The target is a DUF2283 domain-containing protein from Pseudomonadaceae.

Target sequence: MKLESNSDFEIVRFSDSRYEKLTAEVRYKGEPIAQINQDKKNYELEIFADLKTAVLIVPLEEFLESLKLAKNALL

Starting minibinder sequence: SNSVKDSLIIPLESDEEEFVEAARRLIERAREEEGEEEASLEEIEKIISEEEFEKMPPKVREVVRSAPPQIAIMILLLYFTKKELNS

A model of the two together, with the target as the first chain:
Amino acid sequence: MKLESNSDFEIVRFSDSRYEKLTAEVRYKGEPIAQINQDKKNYELEIFADLKTAVLIVPLEEFLESLKLAKNALL
Amino acid sequence: SNSVKDSLIIPLESDEEEFVEAARRLIERAREEEGEEEASLEEIEKIISEEEFEKMPPKVREVVRSAPPQIAIMILLLYFTKKELNS
């Protein structure tokens, strides 16, 4: 599911073995950059970045919208 | 494939004090690895307007300004994502 027809952001639901419940992954230009996890009763935001080399350059407003869509995709 | 990359996980239902403390821990981890660079207002404004930044709680603004540029971006992202997802 894409944020918009021309968006570089894509949301994919999948089963992450670390969690019992479904997760929603956000990809930017085909690369996973974040996901919304369901840990028991709580939603968690997981961002894929190394603090030492943390390079995450994405359009902020579109990223926030994609995370909203990702959370909504879980319910 | 086997690239070791940390992920940053924050519960979306944390309160402001828990968020600020988690952000400070991220900064401490980053400074152990990269030194004591701080984000400038100019770098922050590339992400959000000065008007929107000044609307944030003072403690959140303080921690963003004290962070290295890349960590400041992550803290802002976490803050706004958490607000929008809990609204």

All structures and binding changes here are computed predictions, not measurements.

## Candidate 1: Val4 and Asp6

Q: Should the binder take valine 4 to serine and aspartate 6 to tyrosine? Val4, in a loop, grazes target Asp50. Asp6, on the binder's strand, pairs its backbone with target Ala49 and sits near the similarly charged Asp50.

A: Yes; predicted binding improves greatly, and this becomes the working design. Ser4 hydrogen-bonds to target Asp50, pairs its backbone with Leu51 and rests against Lys52. Tyr6 keeps the strand pairing and meets target Leu51. Extra hydrogen bonds and relief from charge repulsion may both help.

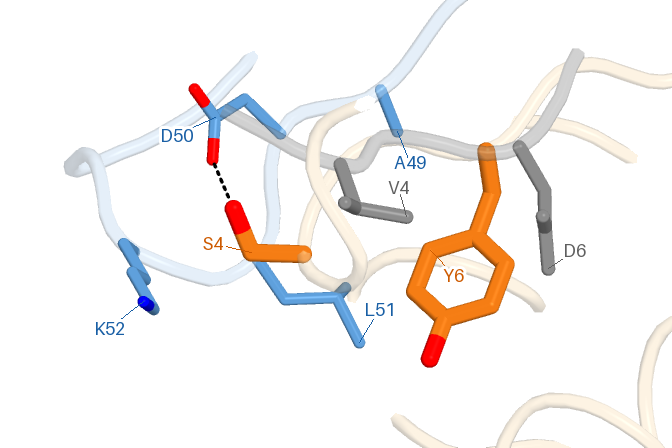
Valine 4 to serine and aspartate 6 to tyrosine beside target Ala49 to Lys52, with old side chains gray, new ones orange and target residues blue. Each close-up shows one of several predicted models, with close polar atoms joined by dashes; the discussion ignores those that don't recur across predictions.

## Candidate 2: Ile47 and Met74

Q: Is isoleucine 47 to phenylalanine with methionine 74 to tryptophan better, worse or a tie? Binder Ile47, in the second helix, touches target Leu60. Met74, in the fifth, lies against target Ile47, Phe48 and Ala49.

A: Far worse, in the prediction. Phe47 still meets target Leu60, while Trp74 trades target Phe48 for Leu56, and binder Leu77 loses target Val58. The larger rings may crowd the interface.

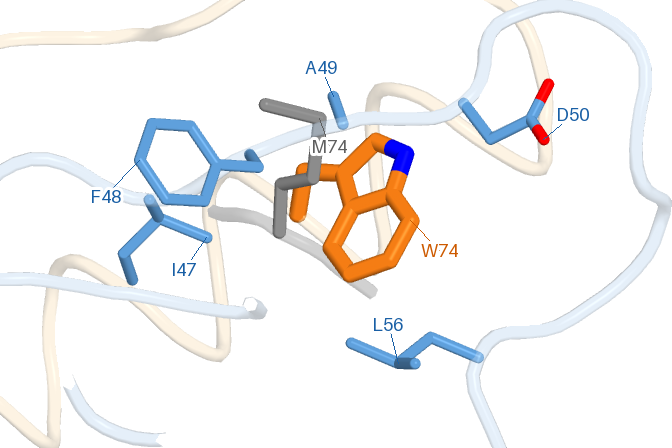
Methionine 74 to tryptophan, with target Ile47, Phe48, Ala49 and Leu56.

## Candidate 3: Tyr6 and Leu85

Q: Binder Tyr6 pairs with target Ala49 and touches Leu51, while Leu85, in the fifth helix, meets target Lys68 and Lys71. True or false: tyrosine 6 to leucine with leucine 85 to phenylalanine leaves predicted binding about equal?

A: True, and the working design stays as it is. Leu6 keeps both of the tyrosine's contacts, and Phe85 adds target Leu67 to the two lysines. Both positions seem to tolerate another sizeable hydrophobic residue, though opposing effects could be cancelling.

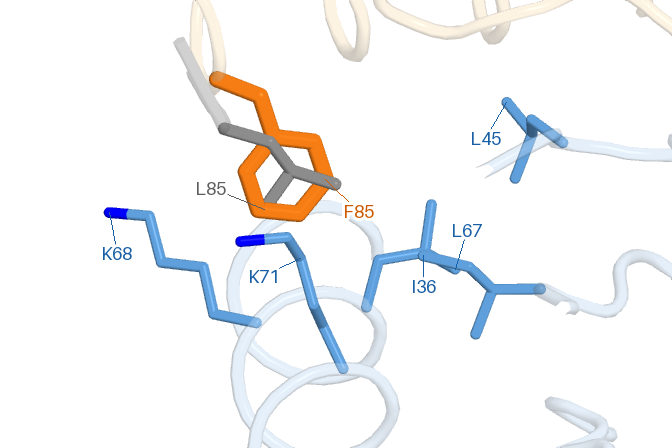
Leucine 85 to phenylalanine, with target Leu67, Lys68 and Lys71.

## Candidate 4: Leu8 and Ile71

Q: What do leucine 8 to isoleucine and isoleucine 71 to leucine do to affinity? Leu8, on the strand, pairs its backbone with target Ile47. Ile71, in the fifth helix, touches target Leu51.

A: They sharply reduce predicted affinity. Both contacts survive, but binder Leu12, Lys46 and Leu77 lose target Leu45, Ile57 and Val58, respectively. Moving a side chain's branch point may disturb the binder's own packing, though the local contacts don't explain the drop.

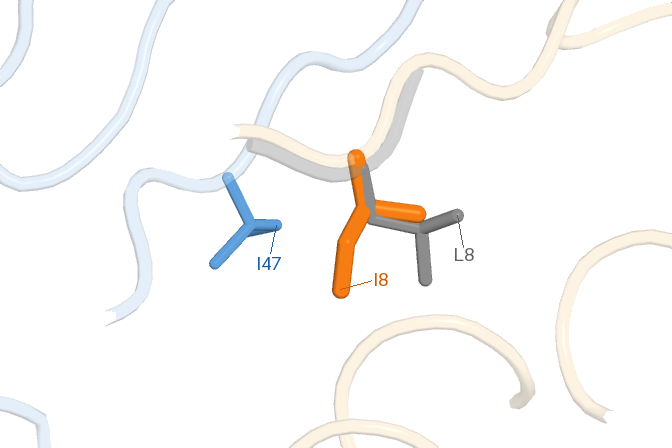
Leucine 8 to isoleucine, beside target Ile47.

## Candidate 5: Leu85

Q: Should leucine 85 to isoleucine go forward? This leucine, near the binder's end, rests against target Lys68 and Lys71.

A: No; modelled binding is much weaker. Ile85 keeps target Lys71 but swaps Lys68 for Leu67, and binder Phe80 and Lys82 lose target Leu60 and Leu45. Since phenylalanine appears tolerated here, the trouble may be isoleucine's branching next to the backbone, which suits a helix less well.

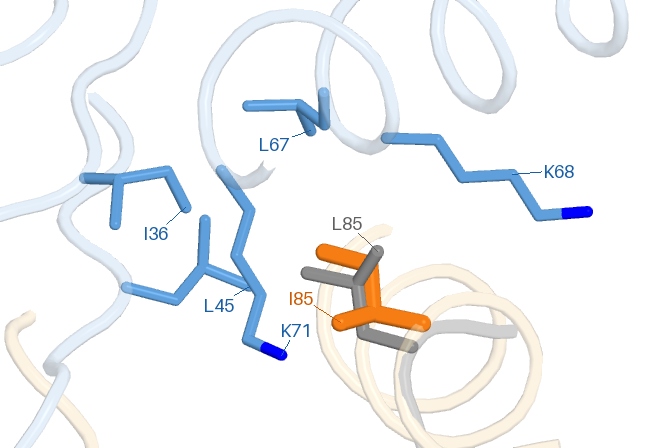
Leucine 85 to isoleucine, with target Leu45, Leu67, Lys68 and Lys71.

## Candidate 6: Leu12 and Gln70

Q: Better, worse or tie for leucine 12 to isoleucine with glutamine 70 to phenylalanine? Loop residue Leu12 pairs its backbone with target Tyr43 and touches Tyr43, Leu45 and Lys71. Gln70, in the fifth helix, meets target Leu51 and Val55.

A: Worse, by a large predicted margin. The binder can no longer be placed reliably on the target, so there are no trustworthy new contacts to interpret.

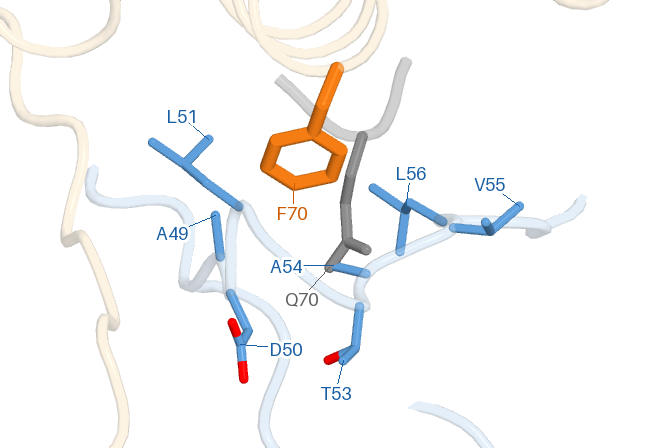
Glutamine 70 to phenylalanine, with target Leu51, Thr53 and Val55.

## Candidate 7: Leu8 and Ile47

Q: Binder Leu8 pairs with the backbone of target Ile47, and the binder's own Ile47 touches target Leu60. Is it true that leucine 8 to phenylalanine with isoleucine 47 to tyrosine roughly matches the working design?

A: False; it is predicted to bind far worse. Phe8 keeps the pairing, but Tyr47 only skims target Val55 to Val58 and Leu60. Binder Ser4 also loses its hold on target Asp50, Leu51 and Lys52. One or both rings may be too bulky for the binder to seat fully.

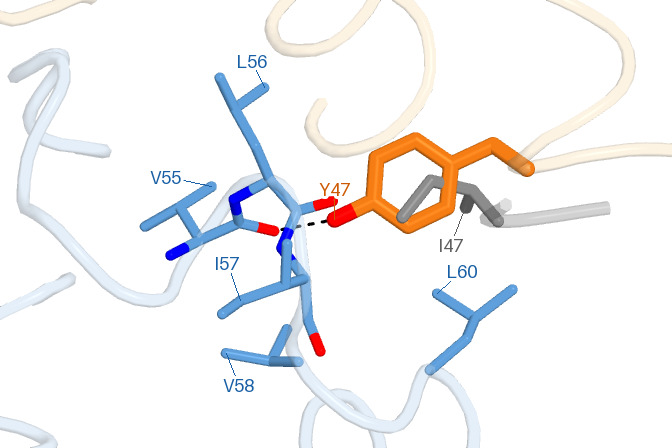
Binder isoleucine 47 to tyrosine, with target Val55 to Val58 and Leu60.

## Candidate 8: Ser7 and Gln70

Q: What happens to affinity with serine 7 to lysine and glutamine 70 to asparagine? Ser7, on the strand, hydrogen-bonds to target Glu46 and lies against it and Phe48. Gln70 touches target Leu51 and Val55.

A: Computed affinity falls steeply, and the binder's position becomes uncertain. A lysine near a glutamate looks attractive, but it may not fit where serine does, and asparagine has less reach than glutamine. Either edit could be responsible.

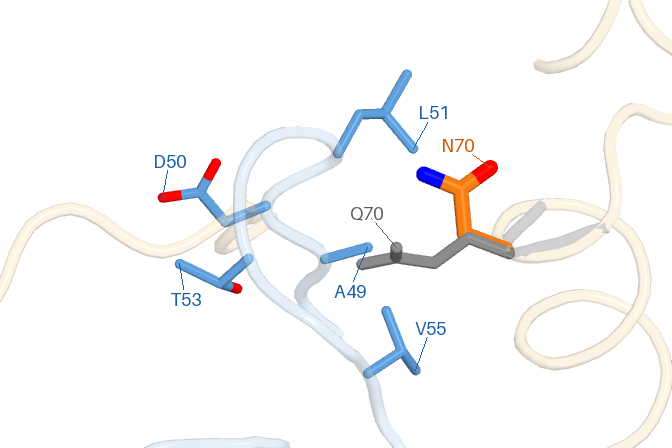
Glutamine 70 to asparagine, overlaid on the working design's pose, with target Leu51, Thr53 and Val55.

## Candidate 9: Leu8 and Met74

Q: Do leucine 8 to tyrosine and methionine 74 to leucine belong in the working design? Leu8 pairs with target Ile47, and Met74 covers target Ile47, Phe48 and Ala49.

A: No; they are expected to undermine binding badly. Tyr8 keeps the pairing, Leu74 reaches only target Ile47, and binder Ser4 lets go of target Asp50 to Lys52. A shorter side chain at 74 and a bulkier one at 8 could each contribute.

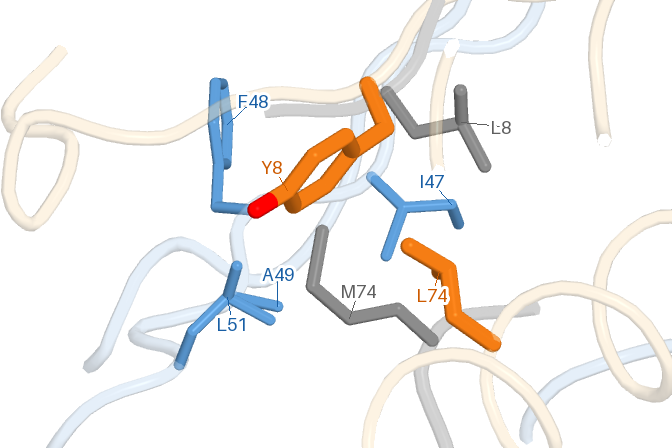
Leucine 8 to tyrosine and methionine 74 to leucine, with target Ile47, Phe48, Ala49 and Leu51.

## Candidate 10: Ser7

Q: Which tag fits serine 7 to isoleucine: better, worse or tie? The serine hydrogen-bonds to target Glu46 and nestles against Phe48.

A: Worse, with a large predicted loss and no dependable placement of the binder. Isoleucine removes the hydroxyl and adds branched bulk, which suggests that this spot prefers something small and polar.

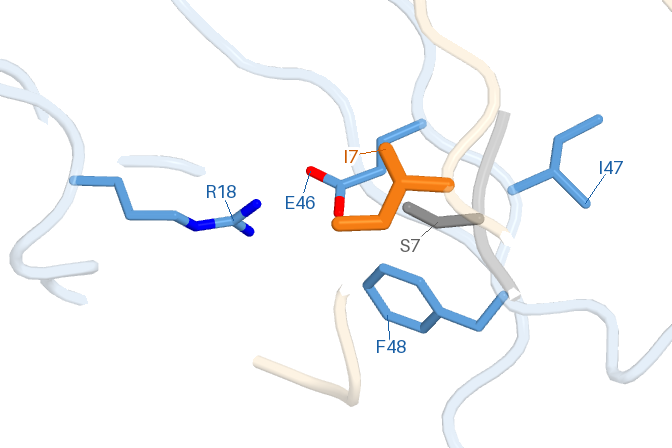
Serine 7 to isoleucine, with target Arg18, Glu46 and Phe48.

## Candidate 11: Phe80

Q: Phe80, in the binder's fifth helix, leans on target Leu60. True or false: phenylalanine 80 to leucine leaves binding about the same?

A: False; predicted binding is better, and Leu80 joins the working design. It still meets target Leu60, while binder Leu85 loses target Lys71. The contacts don't explain the gain, though a smaller hydrophobic side chain may fit more comfortably against the target helix.

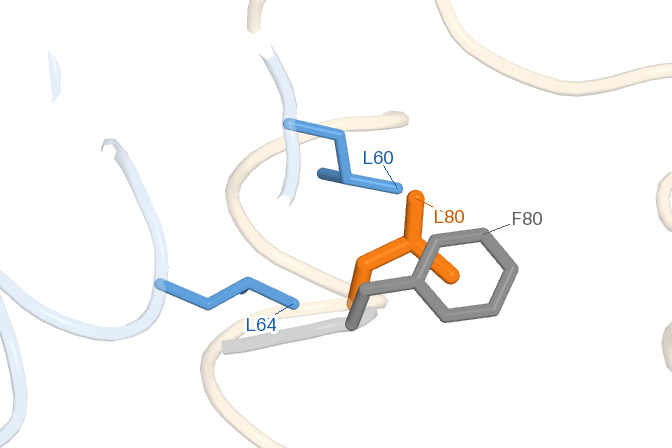
Phenylalanine 80 to leucine, with target Leu60 and Leu64.

## Candidate 12: Ile73 and Met74

Q: How does affinity respond to isoleucine 73 to tyrosine and methionine 74 to tyrosine? In the fifth helix, Ile73 touches target Val55, and Met74 spans target Ile47 to Ala49.

A: Predicted affinity drops. Tyr73 adds target Ile57 and hydrogen bonds to the backbones of Leu56 and Val58. However, Tyr74 and Ser7 both lose target Phe48, and Gln70 loses a hydrogen bond to target Leu51. The new bonds apparently fail to offset the disturbance around them.

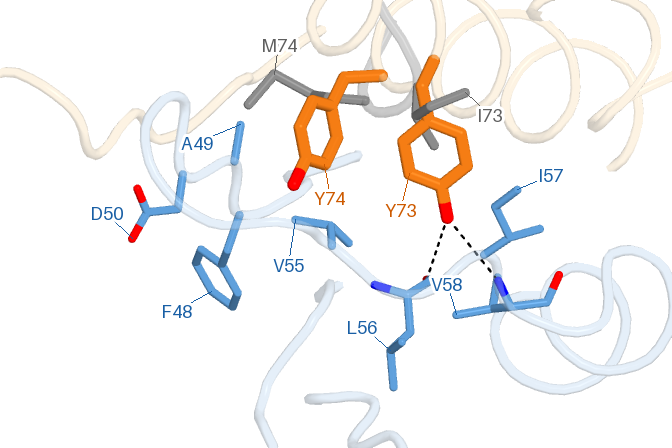
Isoleucine 73 and methionine 74 to tyrosine, with target Phe48, Ala49 and Val55 to Val58.

## Candidate 13: Gln70

Q: Should glutamine 70 to phenylalanine be adopted on its own? In the current working design, Gln70 hydrogen-bonds to the backbones of target Leu51 and Thr53 and touches Leu51 and Val55.

A: No; computed binding is far poorer, with no reliable bound arrangement. Phenylalanine cannot replace the amide's hydrogen bonds, and its ring may crowd this target loop. This edit could be enough to account for candidate 6.

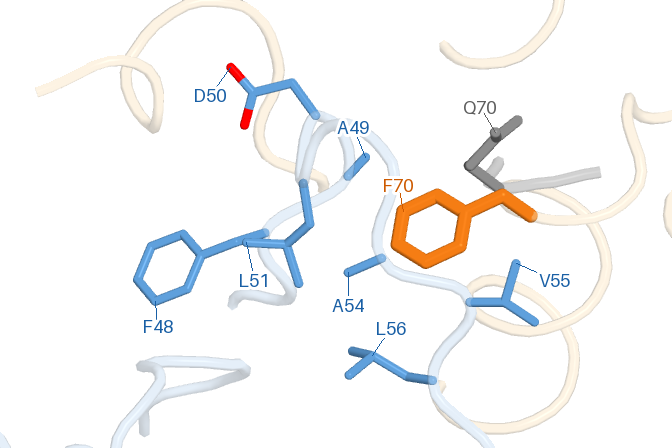
Glutamine 70 to phenylalanine, with target Leu51, Ala54 and Val55.

## Candidate 14: Ser7 and Ile9

Q: Does serine 7 to alanine with isoleucine 9 to arginine rate as better, worse or a tie? Ser7 hydrogen-bonds to target Glu46 and touches Phe48. Its strand neighbor Ile9 lies across target Glu44 and Glu46.

A: Worse, as modelled. Ala7 keeps the packing without the hydrogen bond. Arg9 forms a salt bridge with target Glu44 and a hydrogen bond to Tyr19, but comes close to target Arg18. That repulsion, the missing hydroxyl or both may outweigh the gains.

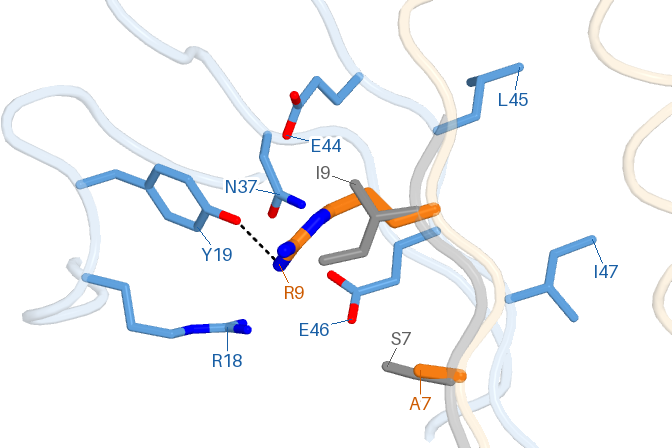
Serine 7 to alanine and isoleucine 9 to arginine, with target Arg18, Tyr19, Glu44 and Glu46.

## Candidate 15: Ser4 and Gln70

Q: Binder Ser4 hydrogen-bonds to target Asp50 and Leu51, and Gln70 to target Leu51 and Thr53. True or false: serine 4 to glutamate with glutamine 70 to glutamate makes little difference?

A: False; predicted binding is far worse. Glu4 merely brushes target Ala49, and Glu70 touches target Leu51 and Ala54 without the hydrogen bonds. Charged glutamate cannot donate hydrogen bonds from its side chain, and target Asp50 probably repels it.

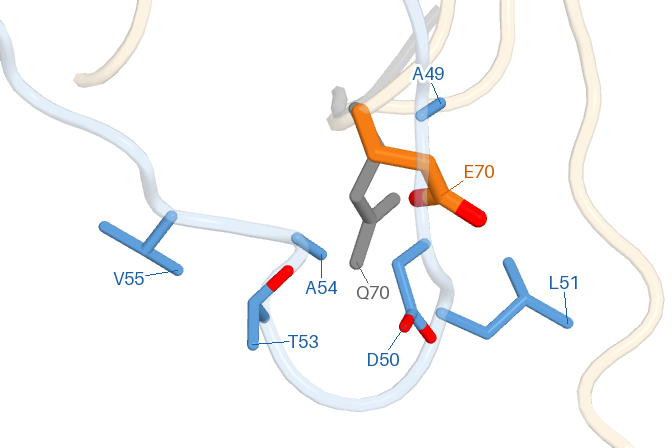
Glutamine 70 to glutamate, with target Asp50, Leu51, Thr53 and Ala54.

## Candidate 16: Leu8

Q: What does leucine 8 to tyrosine alone do to affinity? Leu8 meets the target through backbone pairing with Ile47.

A: It greatly lowers predicted affinity. The pairing persists, but binder Ser4 loses target Asp50, Leu51 and Lys52, as in both earlier candidates with a ring at position 8. A bulky side chain here probably shifts the neighboring binder loop away from the target.

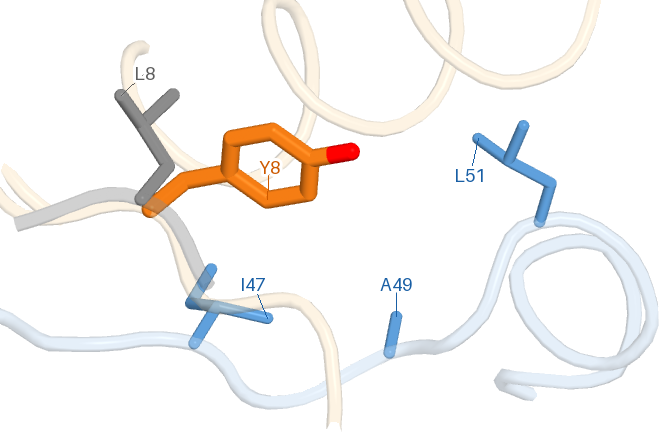
Leucine 8 to tyrosine, with target Ile47, Ala49 and Leu51.

## Candidate 17: Ser66 and Met74

Q: Should serine 66 to glutamate and methionine 74 to glutamine be carried forward? Ser66, in the fourth helix, has no lasting contact with the target. Met74 sits against target Ile47 to Ala49.

A: No; modelled binding suffers heavily. Glu66 stays out of the interface. Gln74 hydrogen-bonds to the backbone of target Ile47 but loses Phe48, and binder Ser4 comes loose. A polar amide may suit this hydrophobic patch poorly, though Glu66 could also play a part.

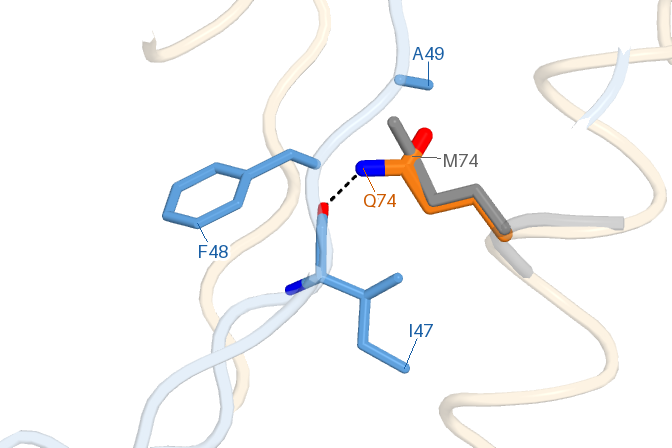
Methionine 74 to glutamine, with target Ile47, Phe48 and Ala49.

## Candidate 18: Ile10 and Thr81

Q: Better, worse or tie for isoleucine 10 to valine with threonine 81 to glycine? Ile10, on the strand, pairs its backbone with target Leu45. Thr81, in the fifth helix, touches target Leu45 and Leu67.

A: Better, in the prediction, and both edits enter the working design. Val10 keeps the pairing, while Gly81 hardly reaches the target. Binder Ile73 gains target Leu56 and Ile57, and Leu85 gains target Ile36, although Gln70 loses target Thr53 and Val55. Less bulk may let the helix settle differently, but neither edit can be credited alone.

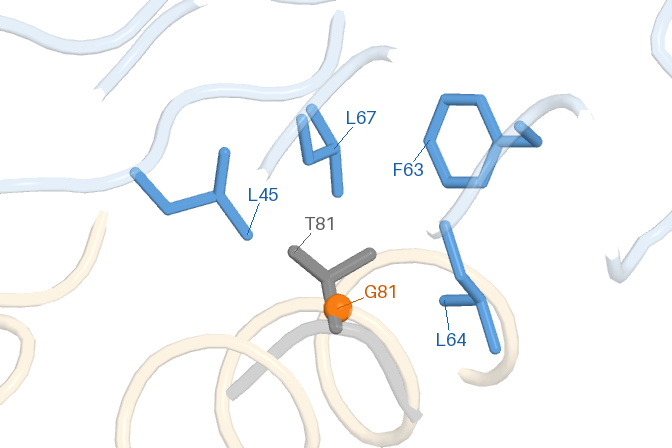
Threonine 81 to glycine, with target Leu45, Phe63, Leu64 and Leu67.

## What this target wants

Candidate 18 is the best design overall, predicted to bind far better than the start. It carries Ser4, Tyr6, Val10, Leu80 and Gly81.

Final sequence: SNSSKYSLIVPLESDEEEFVEAARRLIERAREEEGEEEASLEEIEKIISEEEFEKMPPKVREVVRSAPPQIAIMILLLYLGKKELNS

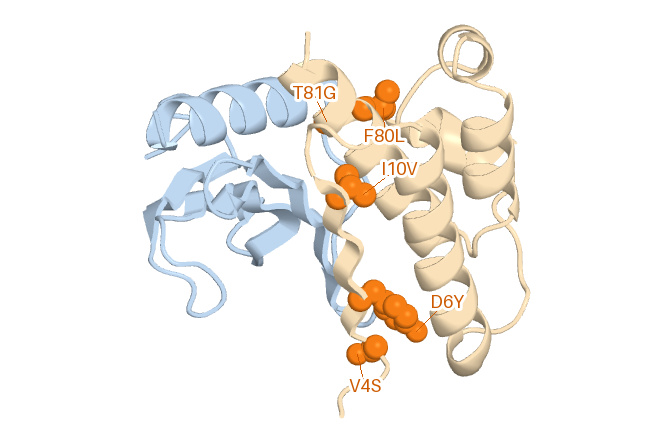
The final complex, with the target pale blue, the binder pale orange and side chains that differ from the start as orange spheres.

The predictions favor a binder that pairs along the target's strand, with binder positions 4, 6, 8, 10 and 12 making backbone hydrogen bonds to target Leu51, Ala49, Ile47, Leu45 and Tyr43. Along that stretch they favor small hydroxyl side chains at 4 and 7, tyrosine or leucine at 6, and leucine at 8.

Beside the strand, they favor a largely hydrophobic helix face: binder Ile73 on target Leu56 and Ile57, flexible Met74 on Ile47 and Phe48, Leu77 on Val58 and Phe63, Leu78 on Leu45 and Ile47, and Leu80 on Leu60. Binder Gln70 meets the target loop at one end. At the other, Glu84 forms a salt bridge with target Lys68, and Leu85 rests alongside. Smaller residues at 10 and 81 are favored as a pair.

The clearest things to avoid, each predicted to hurt alone, are isoleucine at binder position 7 or 85, tyrosine at 8 and phenylalanine at 70. Paired edits also caution against negative charge near target Asp50, rings at binder position 47 and replacing Met74. A new hydrogen bond or salt bridge does not ensure better predicted binding when the surrounding contacts give way.